The target is a type III toxin-antitoxin system toxin of the ToxN/AbiQ family, from Oscillospiraceae: MGVVENGLYTVKDSYFEDFPNKYFMDNKKGNRPYFFTLLDSDGIYWMIPMSKQVDTYRPKIAKEEAKRGKGNCIFYHIGVIAGAERAFSIGDSIPITADYIDSPYTIKEIHYVSRDQKMCRELRSKAMRFLKLVENGKIHTNVNIMAIKKKLLGR

The starting design is a 74-residue minibinder: MTQEQKDELRRLLELFKASSSKEEKLSYAKQIAEVFESAGIQNMSLSEIVDEGELTPEQQEFVIQFVERILREN

In silico complex, binder last:
């Protein structure tokens, strides 16, 4: 079946073996959840890694909002998944093809797909803004994700 | 980036590498960040290093790797 928008997925360890970089977030042996909201016009899935470590991200968001205004941190977002706060590290988004998607991420044995439309729209908007700045050379990510996208498209 | 900006980055990176103290390395990292800002280049981890004033061995390696990558890529 296709990849469901606003669904959570895991990413195969083979992706990180094929594109090794010490600055990737740890894939936790295939157990890190990623949020899917953006399939770009070139057919690339942009996956947002998630973290339970919300307290790490909260001060980073506050600093960026002090600079840019409330709601204007495009790198990180804190939202609720299954009744608990989670951090979405938009700044660590990775480009993948569908063959690198490992499995649907389940909560209580059910594939989790967010129905919080307000949060999902906000995440999509932030991801699109972030990626536009990366594509335009204004943001340089720790992992050169545009180079990875180029390699994926050249297959 | 202008050639002047690239030359300044190379100079600052060599000073960063040659520094023996965390305080000197952090001062050079801040100057590197200023050159990137003037060139319109942003990176989250470099901003955090400057804002927090923390420079672990891993962050030092990141500064070196990032500057070298940007100089290769222009």
């Amino acid at each position: 079946m296709g990849v469901v928008e606003n669904g959570l997925y895991t990413v195969k360890d083979s992706y990180f073996e094929d594109f090794p970089n010490k600055y990737f977030m740890d894939n936790k042996k295939g157990n890190r959840p990623y949020f899917f909201t953006l399939l770009d016009s070139d057919g690339i899935y942009w996956m947002i890694p998630m973290s339970k470590q919300v307290d790490t991200y909260r001060p980073k968001i506050a600093k960026e909002e002090a600079k840019r205004g409330k709601g204007n941190c495009i790198f990180y977002h804190i939202g609720v998944i299954a009744g608990a706060e989670r951090a979405f590290s938009i700044g660590d988004s990775i480009p993948i093809t569908a063959d690198y998607i490992d499995s649907p991420y389940t909560i209580k044995e059910i594939h989790y797909v967010s129905r919080d439309q307000k949060m999902c729209r906000e995440l999509r908007s932030k991801a699109m803004r972030f990626l536009k700045l990366v594509e335009n050379g204004k943001i340089h990510t720790n992992v050169n994700i545009m180079a990875i996208k180029k390699k994926l498209l050249g297959r | 980036m202008t050639q002047e900006q690239k030359d300044e980055l190379r100079r600052l990176l060599e000073l960063f590498k040659a520094s023996s103290s965390k305080e000197e390395k952090l001062s050079y990292a801040k100057q590197i960040a200023e050159v990137f800002e003037s060139a319109g280049i942003q990176n989250m981890s470099l901003s955090e290093i400057v804002d927090e004033g923390e420079l672990t061995p891993e962050q030092q390696e990141f500064v070196i790797q990032f500057v070298e990558r940007i100089l290769r890529e222009n």

The site on the target includes a loop running from Gly137 to Asn144, loop residues Lys22, Tyr23 and Phe75, the strand residue Tyr76, and a helical stretch bearing Lys60, Lys63 and Lys67. The binder faces it mainly with helices 3 and 4 and the loop leading into helix 3. Every verdict on binding comes from computation on a predicted interface, with neither structures nor outcomes measured. Each step makes one or more replacements in the incumbent, the best design so far, and is judged against it.

What does F62L+E73Q do in helix 4, where the binder's Phe62 rests against target Tyr23 and Asn142, and its Glu73 hydrogen-bonds to target Asn144? The pair underperforms badly in silico and is dropped. The model cannot place this variant reliably, so no new contacts can be read. Losing an aromatic ring or a negative charge could each matter, and this step cannot separate them.

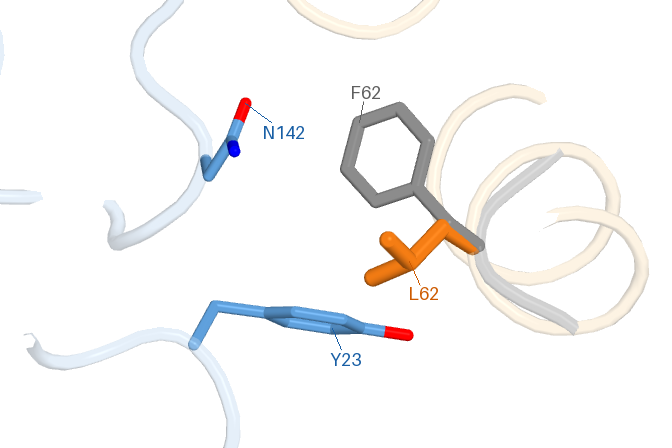
F62L is overlaid on the earlier pose near target Tyr23 and Asn142, with the old side chain gray, the new one orange and target residues blue. In every panel, a dashed line is a polar contact in that particular model; a bond that most other predictions lack is treated as absent in the text.

How does F66Y fare, adding a hydroxyl to the helix 4 ring that lies against target His140? Predicted affinity falls sharply, and the starting design remains the incumbent. No dependable binding arrangement emerges. The space beside the histidine may be too snug or too nonpolar for a hydroxyl.

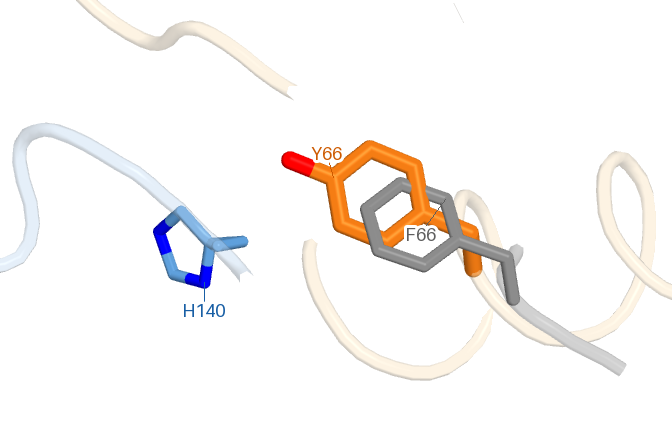
F66Y is shown with target His140.

What follows from I41K+M44Q, which replaces a loop isoleucine touching target His140 and a helix 3 methionine touching target Phe75? The pair is predicted to improve binding and becomes the incumbent. Lys41 still leans on His140, and it hydrogen-bonds to both that residue and the backbone of target Gly137. Gln44 lies against Phe75 and neighboring Tyr76. Elsewhere, binder Phe36 meets His140, binder Glu48 settles against Tyr76, and binder Glu52 forms a salt bridge with target Lys60. Long side chains with polar tips seem to suit these positions, though neither replacement can be credited alone.

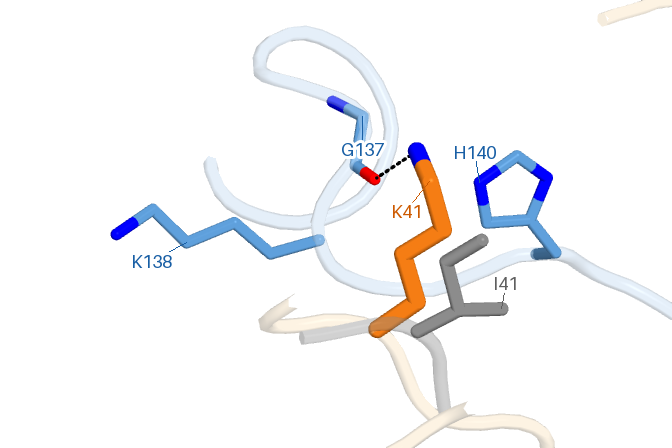
I41K is shown with target Gly137, Lys138 and His140.

The binder's loop residue Gln42 touches target Phe75 and makes backbone-to-backbone hydrogen bonds with target Lys138 and His140, so what comes of Q42F? It outperforms the incumbent in silico and is carried forward. Phe42 has the same partners, and the backbone bonds persist, as they need no particular side chain. The contacts alone do not explain the gain, but a phenyl ring plausibly offers Phe75 a better nonpolar surface than an amide does.

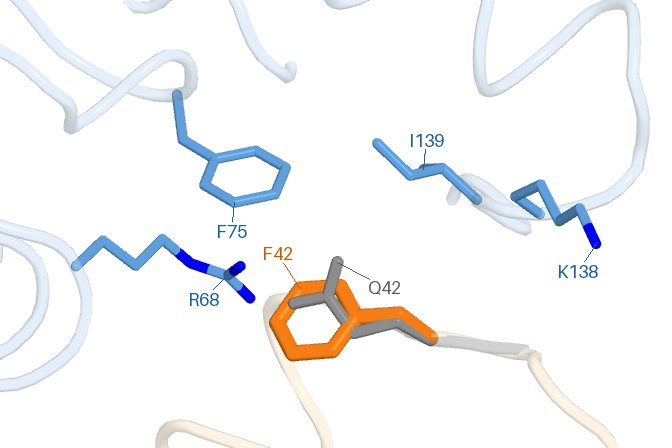
Q42F is shown with target Arg68, Phe75, Lys138 and Ile139.

Where does R69Y lead, given that the binder's Arg69 in helix 4 hydrogen-bonds to the backbone of target Thr141 and Asn142? It is expected to hurt, and arginine stays. Tyr69 lies against target Asn144 and hydrogen-bonds to it, but the backbone bonds are gone. Arginine's long reach and multiple donors probably serve the loop's carbonyl oxygens in a way a rigid phenol cannot.

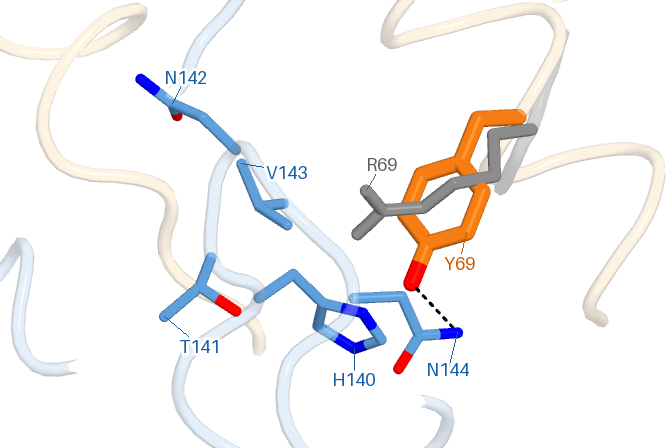
R69Y is shown with the target loop from His140 to Asn144.

What happens when F66R puts a flexible, charged side chain in place of the binder ring resting on target His140? The replacement is predicted to destabilize the complex severely and is discarded. The variant finds no credible position on the target. A likely cost is bringing a strongly hydrated charge into a spot that a nonpolar ring had filled.

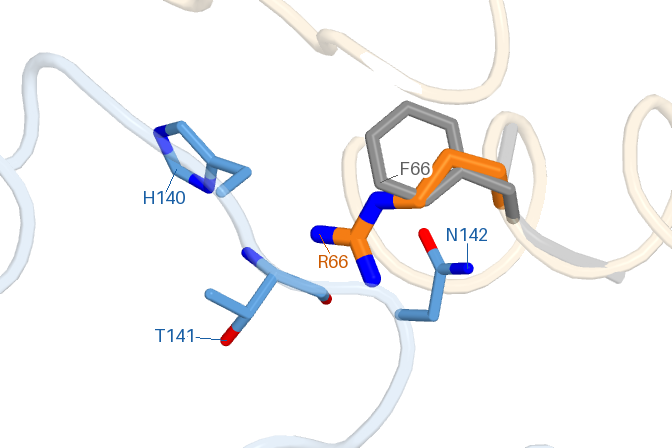
F66R is overlaid on the earlier pose near target His140, Thr141 and Asn142.

How does F66Y behave now that the incumbent carries Lys41, Phe42 and Gln44, with Phe66 still against target His140? Once again predicted affinity drops steeply, and Phe66 is retained. This time the contacts can be read: Tyr66 touches His140 and even hydrogen-bonds to it. They do not account for the loss, although the hydroxyl may crowd its neighbors or give up more favorable bonds to water. An added hydrogen bond is no guarantee of a better design.

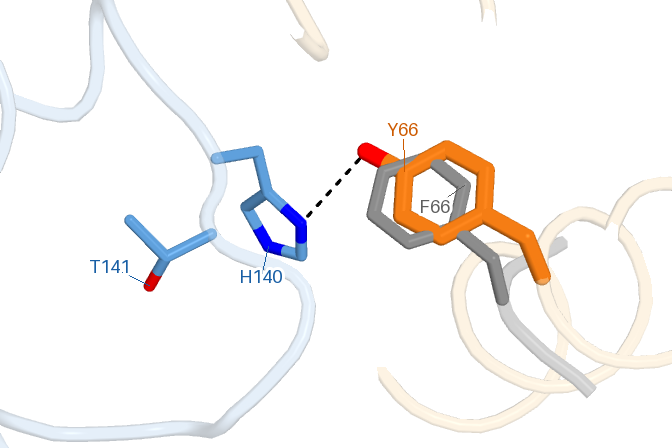
F66Y is shown with target His140 and Thr141.

What is the effect of Q44A, at the helix 3 glutamine that lies against target Phe75 and Tyr76 and, in this incumbent, hydrogen-bonds to Tyr76? It is predicted to impair binding greatly, so Gln44 stays. Alanine only grazes Tyr76. Binder Glu48 also stops resting on that ring, and binder Glu52 loses its salt bridge to target Lys60. Position 44 apparently needs enough length to cover the aromatic pair, which may help seat the rest of helix 3.

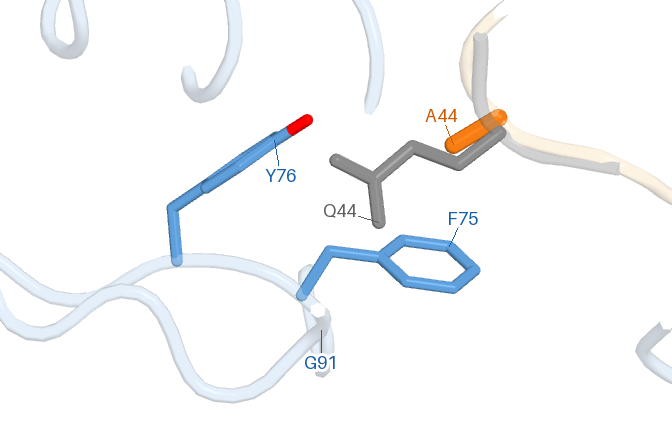
Q44A is shown with target Phe75, Tyr76 and Gly91.

Over in helix 2, the binder's Phe36 contacts target His140; what does F36Q bring? The variant underperforms by a wide margin in silico and is set aside. Its placement is too uncertain for contacts to be assigned. Glutamine probably cannot supply the nonpolar wall that the ring gives His140, and the binder's own packing could suffer too.

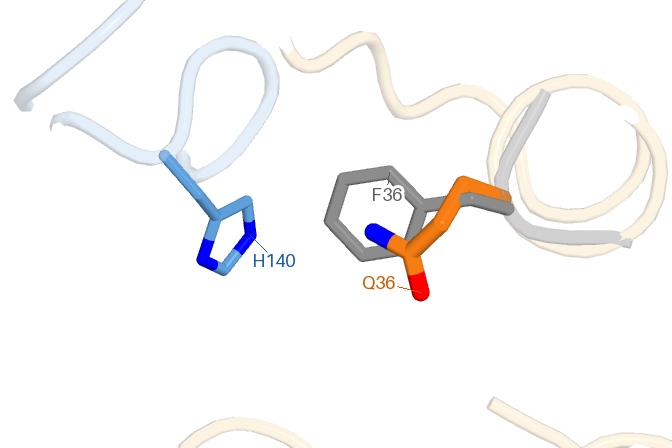
F36Q is overlaid on the earlier pose near target His140.

And F66M, which exchanges the binder ring against target His140 for a flexible, nonpolar chain? It is expected to hurt a great deal, leaving the incumbent in place. Here, too, the model yields no trustworthy complex. Taken with tyrosine and arginine, this suggests that neither aromaticity nor hydrophobicity is enough at position 66, and that the flat, unsubstituted shape of phenylalanine matters.

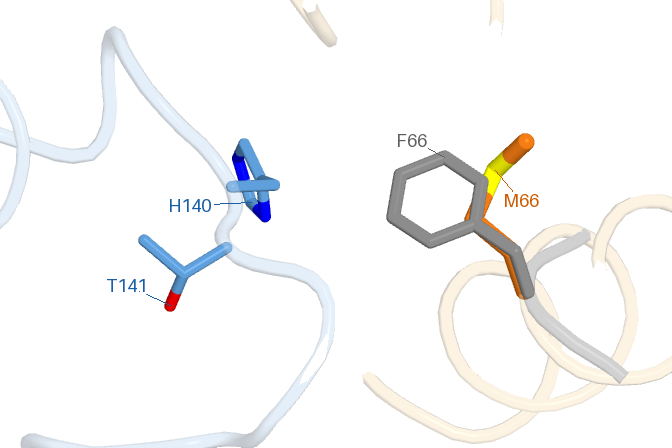
F66M is overlaid on the earlier pose near target His140 and Thr141.

What results from Q65D, which shortens and charges a helix 4 side chain that hydrogen-bonds to target Tyr23? Predicted affinity rises, and the variant takes over as incumbent. Asp65 keeps a hydrogen bond to Tyr23, nestles against it, and adds a salt bridge to target Lys22. The carboxylate likely suits this spot because it can accept a hydrogen bond while also pairing with a positive charge.

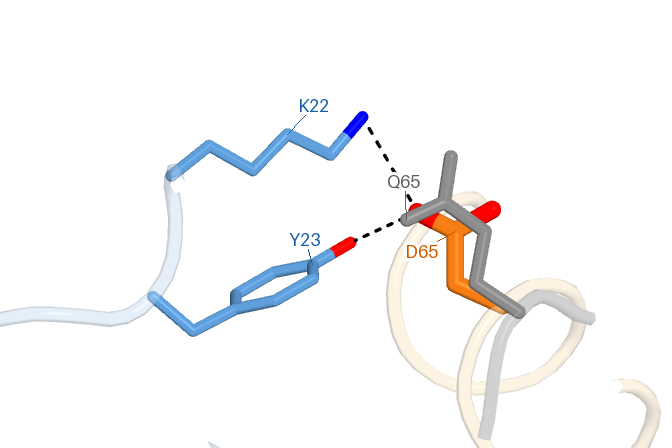
Q65D is shown with target Lys22 and Tyr23.

The binder's Ser45 in helix 3 hydrogen-bonds to target Asn142, so what does S45T make of that contact? Predicted binding is essentially unchanged, and the incumbent keeps its serine. Thr45 makes the same hydrogen bond. The shared hydroxyl seems to do the work, while the extra methyl group is tolerated without evident benefit.

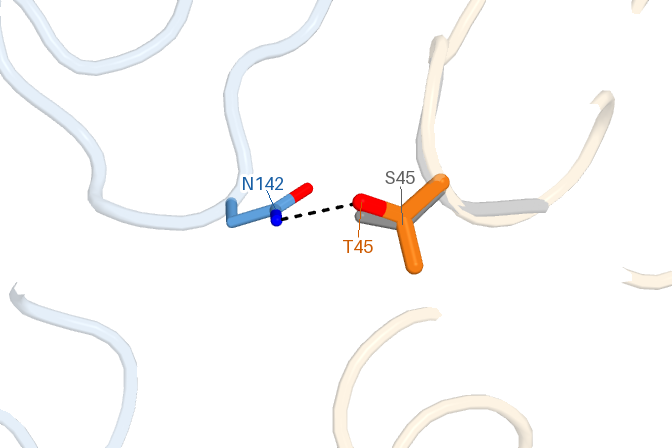
S45T is shown with target Asn142.

How does G40I+R69Q turn out, altering a loop glycine that just brushes target Lys138 and the arginine that bonds to the backbone of target Thr141 and Asn142 while resting on Asn144? The combination is predicted to impair binding heavily and is rejected. Ile40 does lie against Lys138, and binder Phe42 gains contact with target Ile139, but Gln69 scarcely reaches Asn142. Binder Phe36 leaves target His140, and binder Ser47 loses a hydrogen bond to target Lys67. Losing the arginine's backbone bonds fits the R69Y result, yet a branched residue in place of glycine may also distort the loop, so the blame cannot be divided.

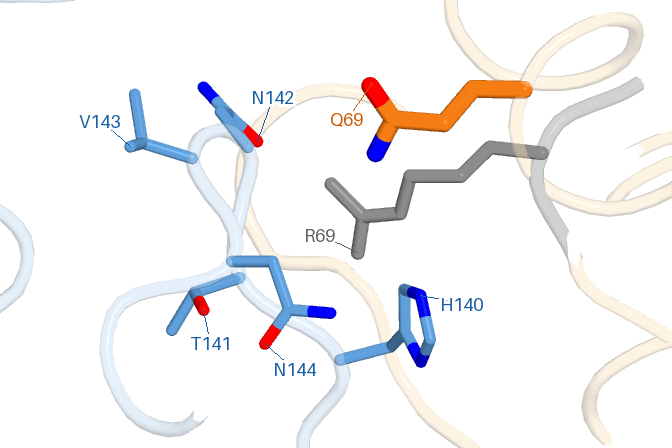
R69Q is shown with the target loop from His140 to Asn144.

What about D65W, placing a large ring system where the binder's aspartate pairs with target Lys22 and both touches and hydrogen-bonds to target Tyr23? It underperforms in silico, and Asp65 remains. Trp65 spreads over Tyr23 and Asn142 but makes neither polar interaction, and binder Glu73 loses its hydrogen bond to target Asn144. Added surface apparently does not repay the lost charge pairing and hydrogen bonds.

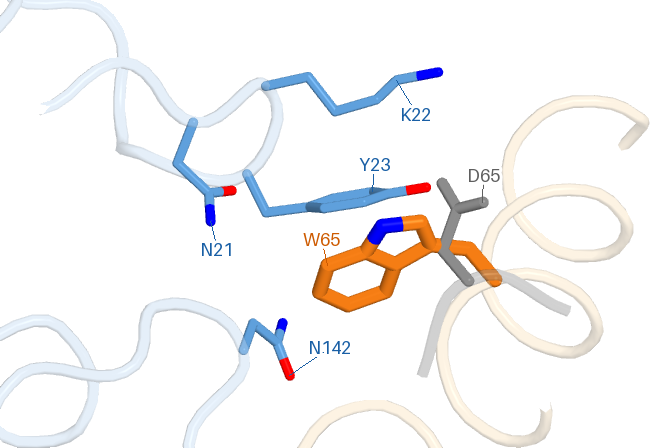
D65W is shown with target Asn21, Lys22, Tyr23 and Asn142.

What does F62L+F66Y produce, changing both the binder ring against target Tyr23 and Asn142 and the one against target His140? Predicted affinity falls a long way, and neither replacement is kept. Leu62 touches Tyr23 but no longer Asn142, while Tyr66 again contacts and hydrogen-bonds to His140. That histidine loses its contact with binder Phe36 and its hydrogen bond to binder Lys41, and binder Arg69 releases the Asn142 backbone. The hydroxyl may be disturbing the arrangement around His140. Since F66Y alone brings a large predicted loss, the effect of F62L remains unknown.

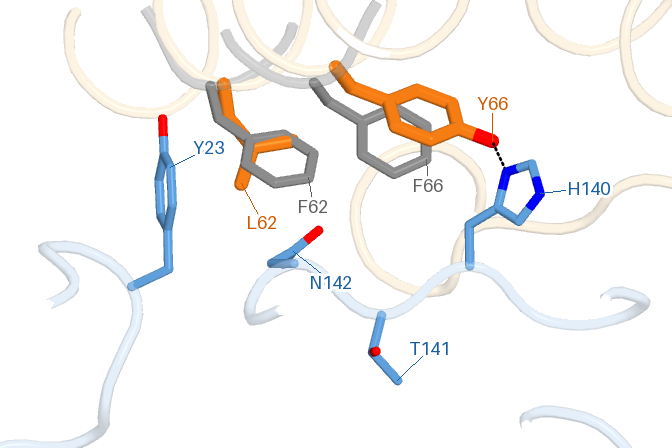
F62L+F66Y is shown with target Tyr23, His140, Thr141 and Asn142.

The binder's Glu48 in helix 3 lies against target Lys60 and Tyr76, forming a salt bridge with the first and a hydrogen bond with the second; what does E48R do? It is predicted to destabilize the complex, so glutamate is retained. Arg48 brings a positive charge close to Lys60. Binder Gln44 slips off Tyr76, and the bridge from binder Glu52 to Lys60 disappears. Repulsion probably nudges this part of the helix away.

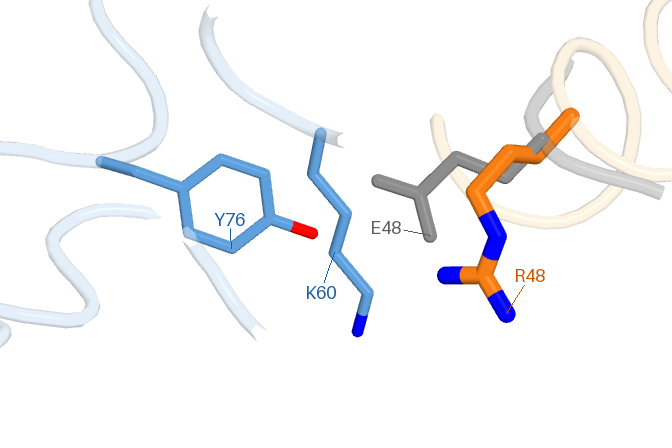
E48R is shown with target Lys60 and Tyr76.

What comes of F36Y+Q44N, which adds a hydroxyl to a binder ring touching target His140 and shortens the amide side chain lying on target Phe75 and Tyr76? The pair is expected to hurt substantially and is not adopted. No reliable complex is modelled. A reach that is too short would echo Q44A, and unwelcome polarity beside His140 would echo F36Q, but either or both could be responsible.

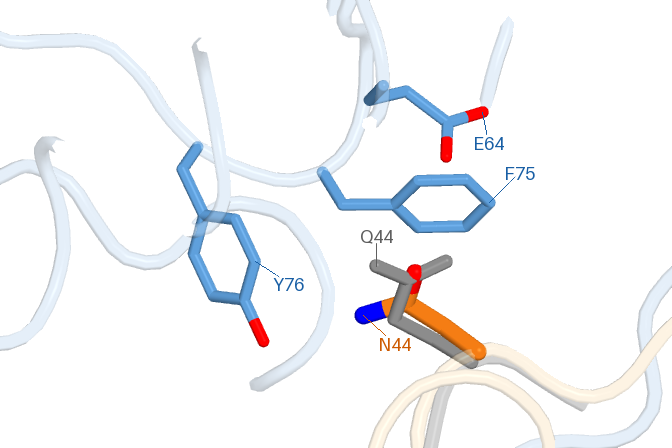
Q44N is overlaid on the earlier pose near target Glu64, Phe75 and Tyr76.

The best design overall carries I41K+Q42F+M44Q+Q65D. It far outperforms the starting design in silico, and its interface is predicted with confidence: MTQEQKDELRRLLELFKASSSKEEKLSYAKQIAEVFESAGKFNQSLSEIVDEGELTPEQQEFVIDFVERILREN

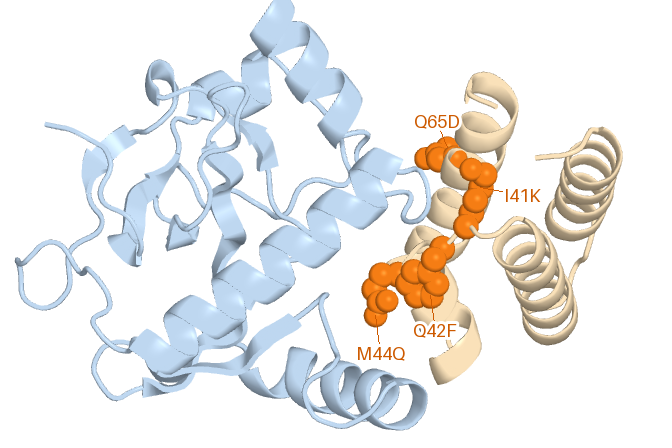
The whole final complex is shown with the target pale blue, the binder pale orange and the side chains that differ from the start as orange spheres.

The predictions favor a binder that surrounds target His140 with phenylalanines at positions 36 and 66, joined by Ile70 and Lys41. The same target loop is held by hydrogen bonds from the backbone of residue 42, from Asn43, from a serine or threonine at 45, and from Arg69, whose reach to the backbone appears important. Against target Phe75 and Tyr76, the models prefer an aromatic ring at 42 and a long side chain such as glutamine at 44, though Gln44 and Lys41 show their predicted gain only as a pair.

Around this center, the predictions favor acids facing the target's lysines: Glu48 at Lys60 and Asp65 at Lys22, accompanied by salt bridges from Glu52, Glu61 and, at Lys67, Asp51. Phe62 and Glu73 also contribute contacts, but neither is tested alone. The changes the predictions advise against are tyrosine, arginine or methionine at 66, glutamine at 36, a very short side chain at 44, a positive charge at 48, and trading the polar contacts at 65 or 69 for aromatic bulk.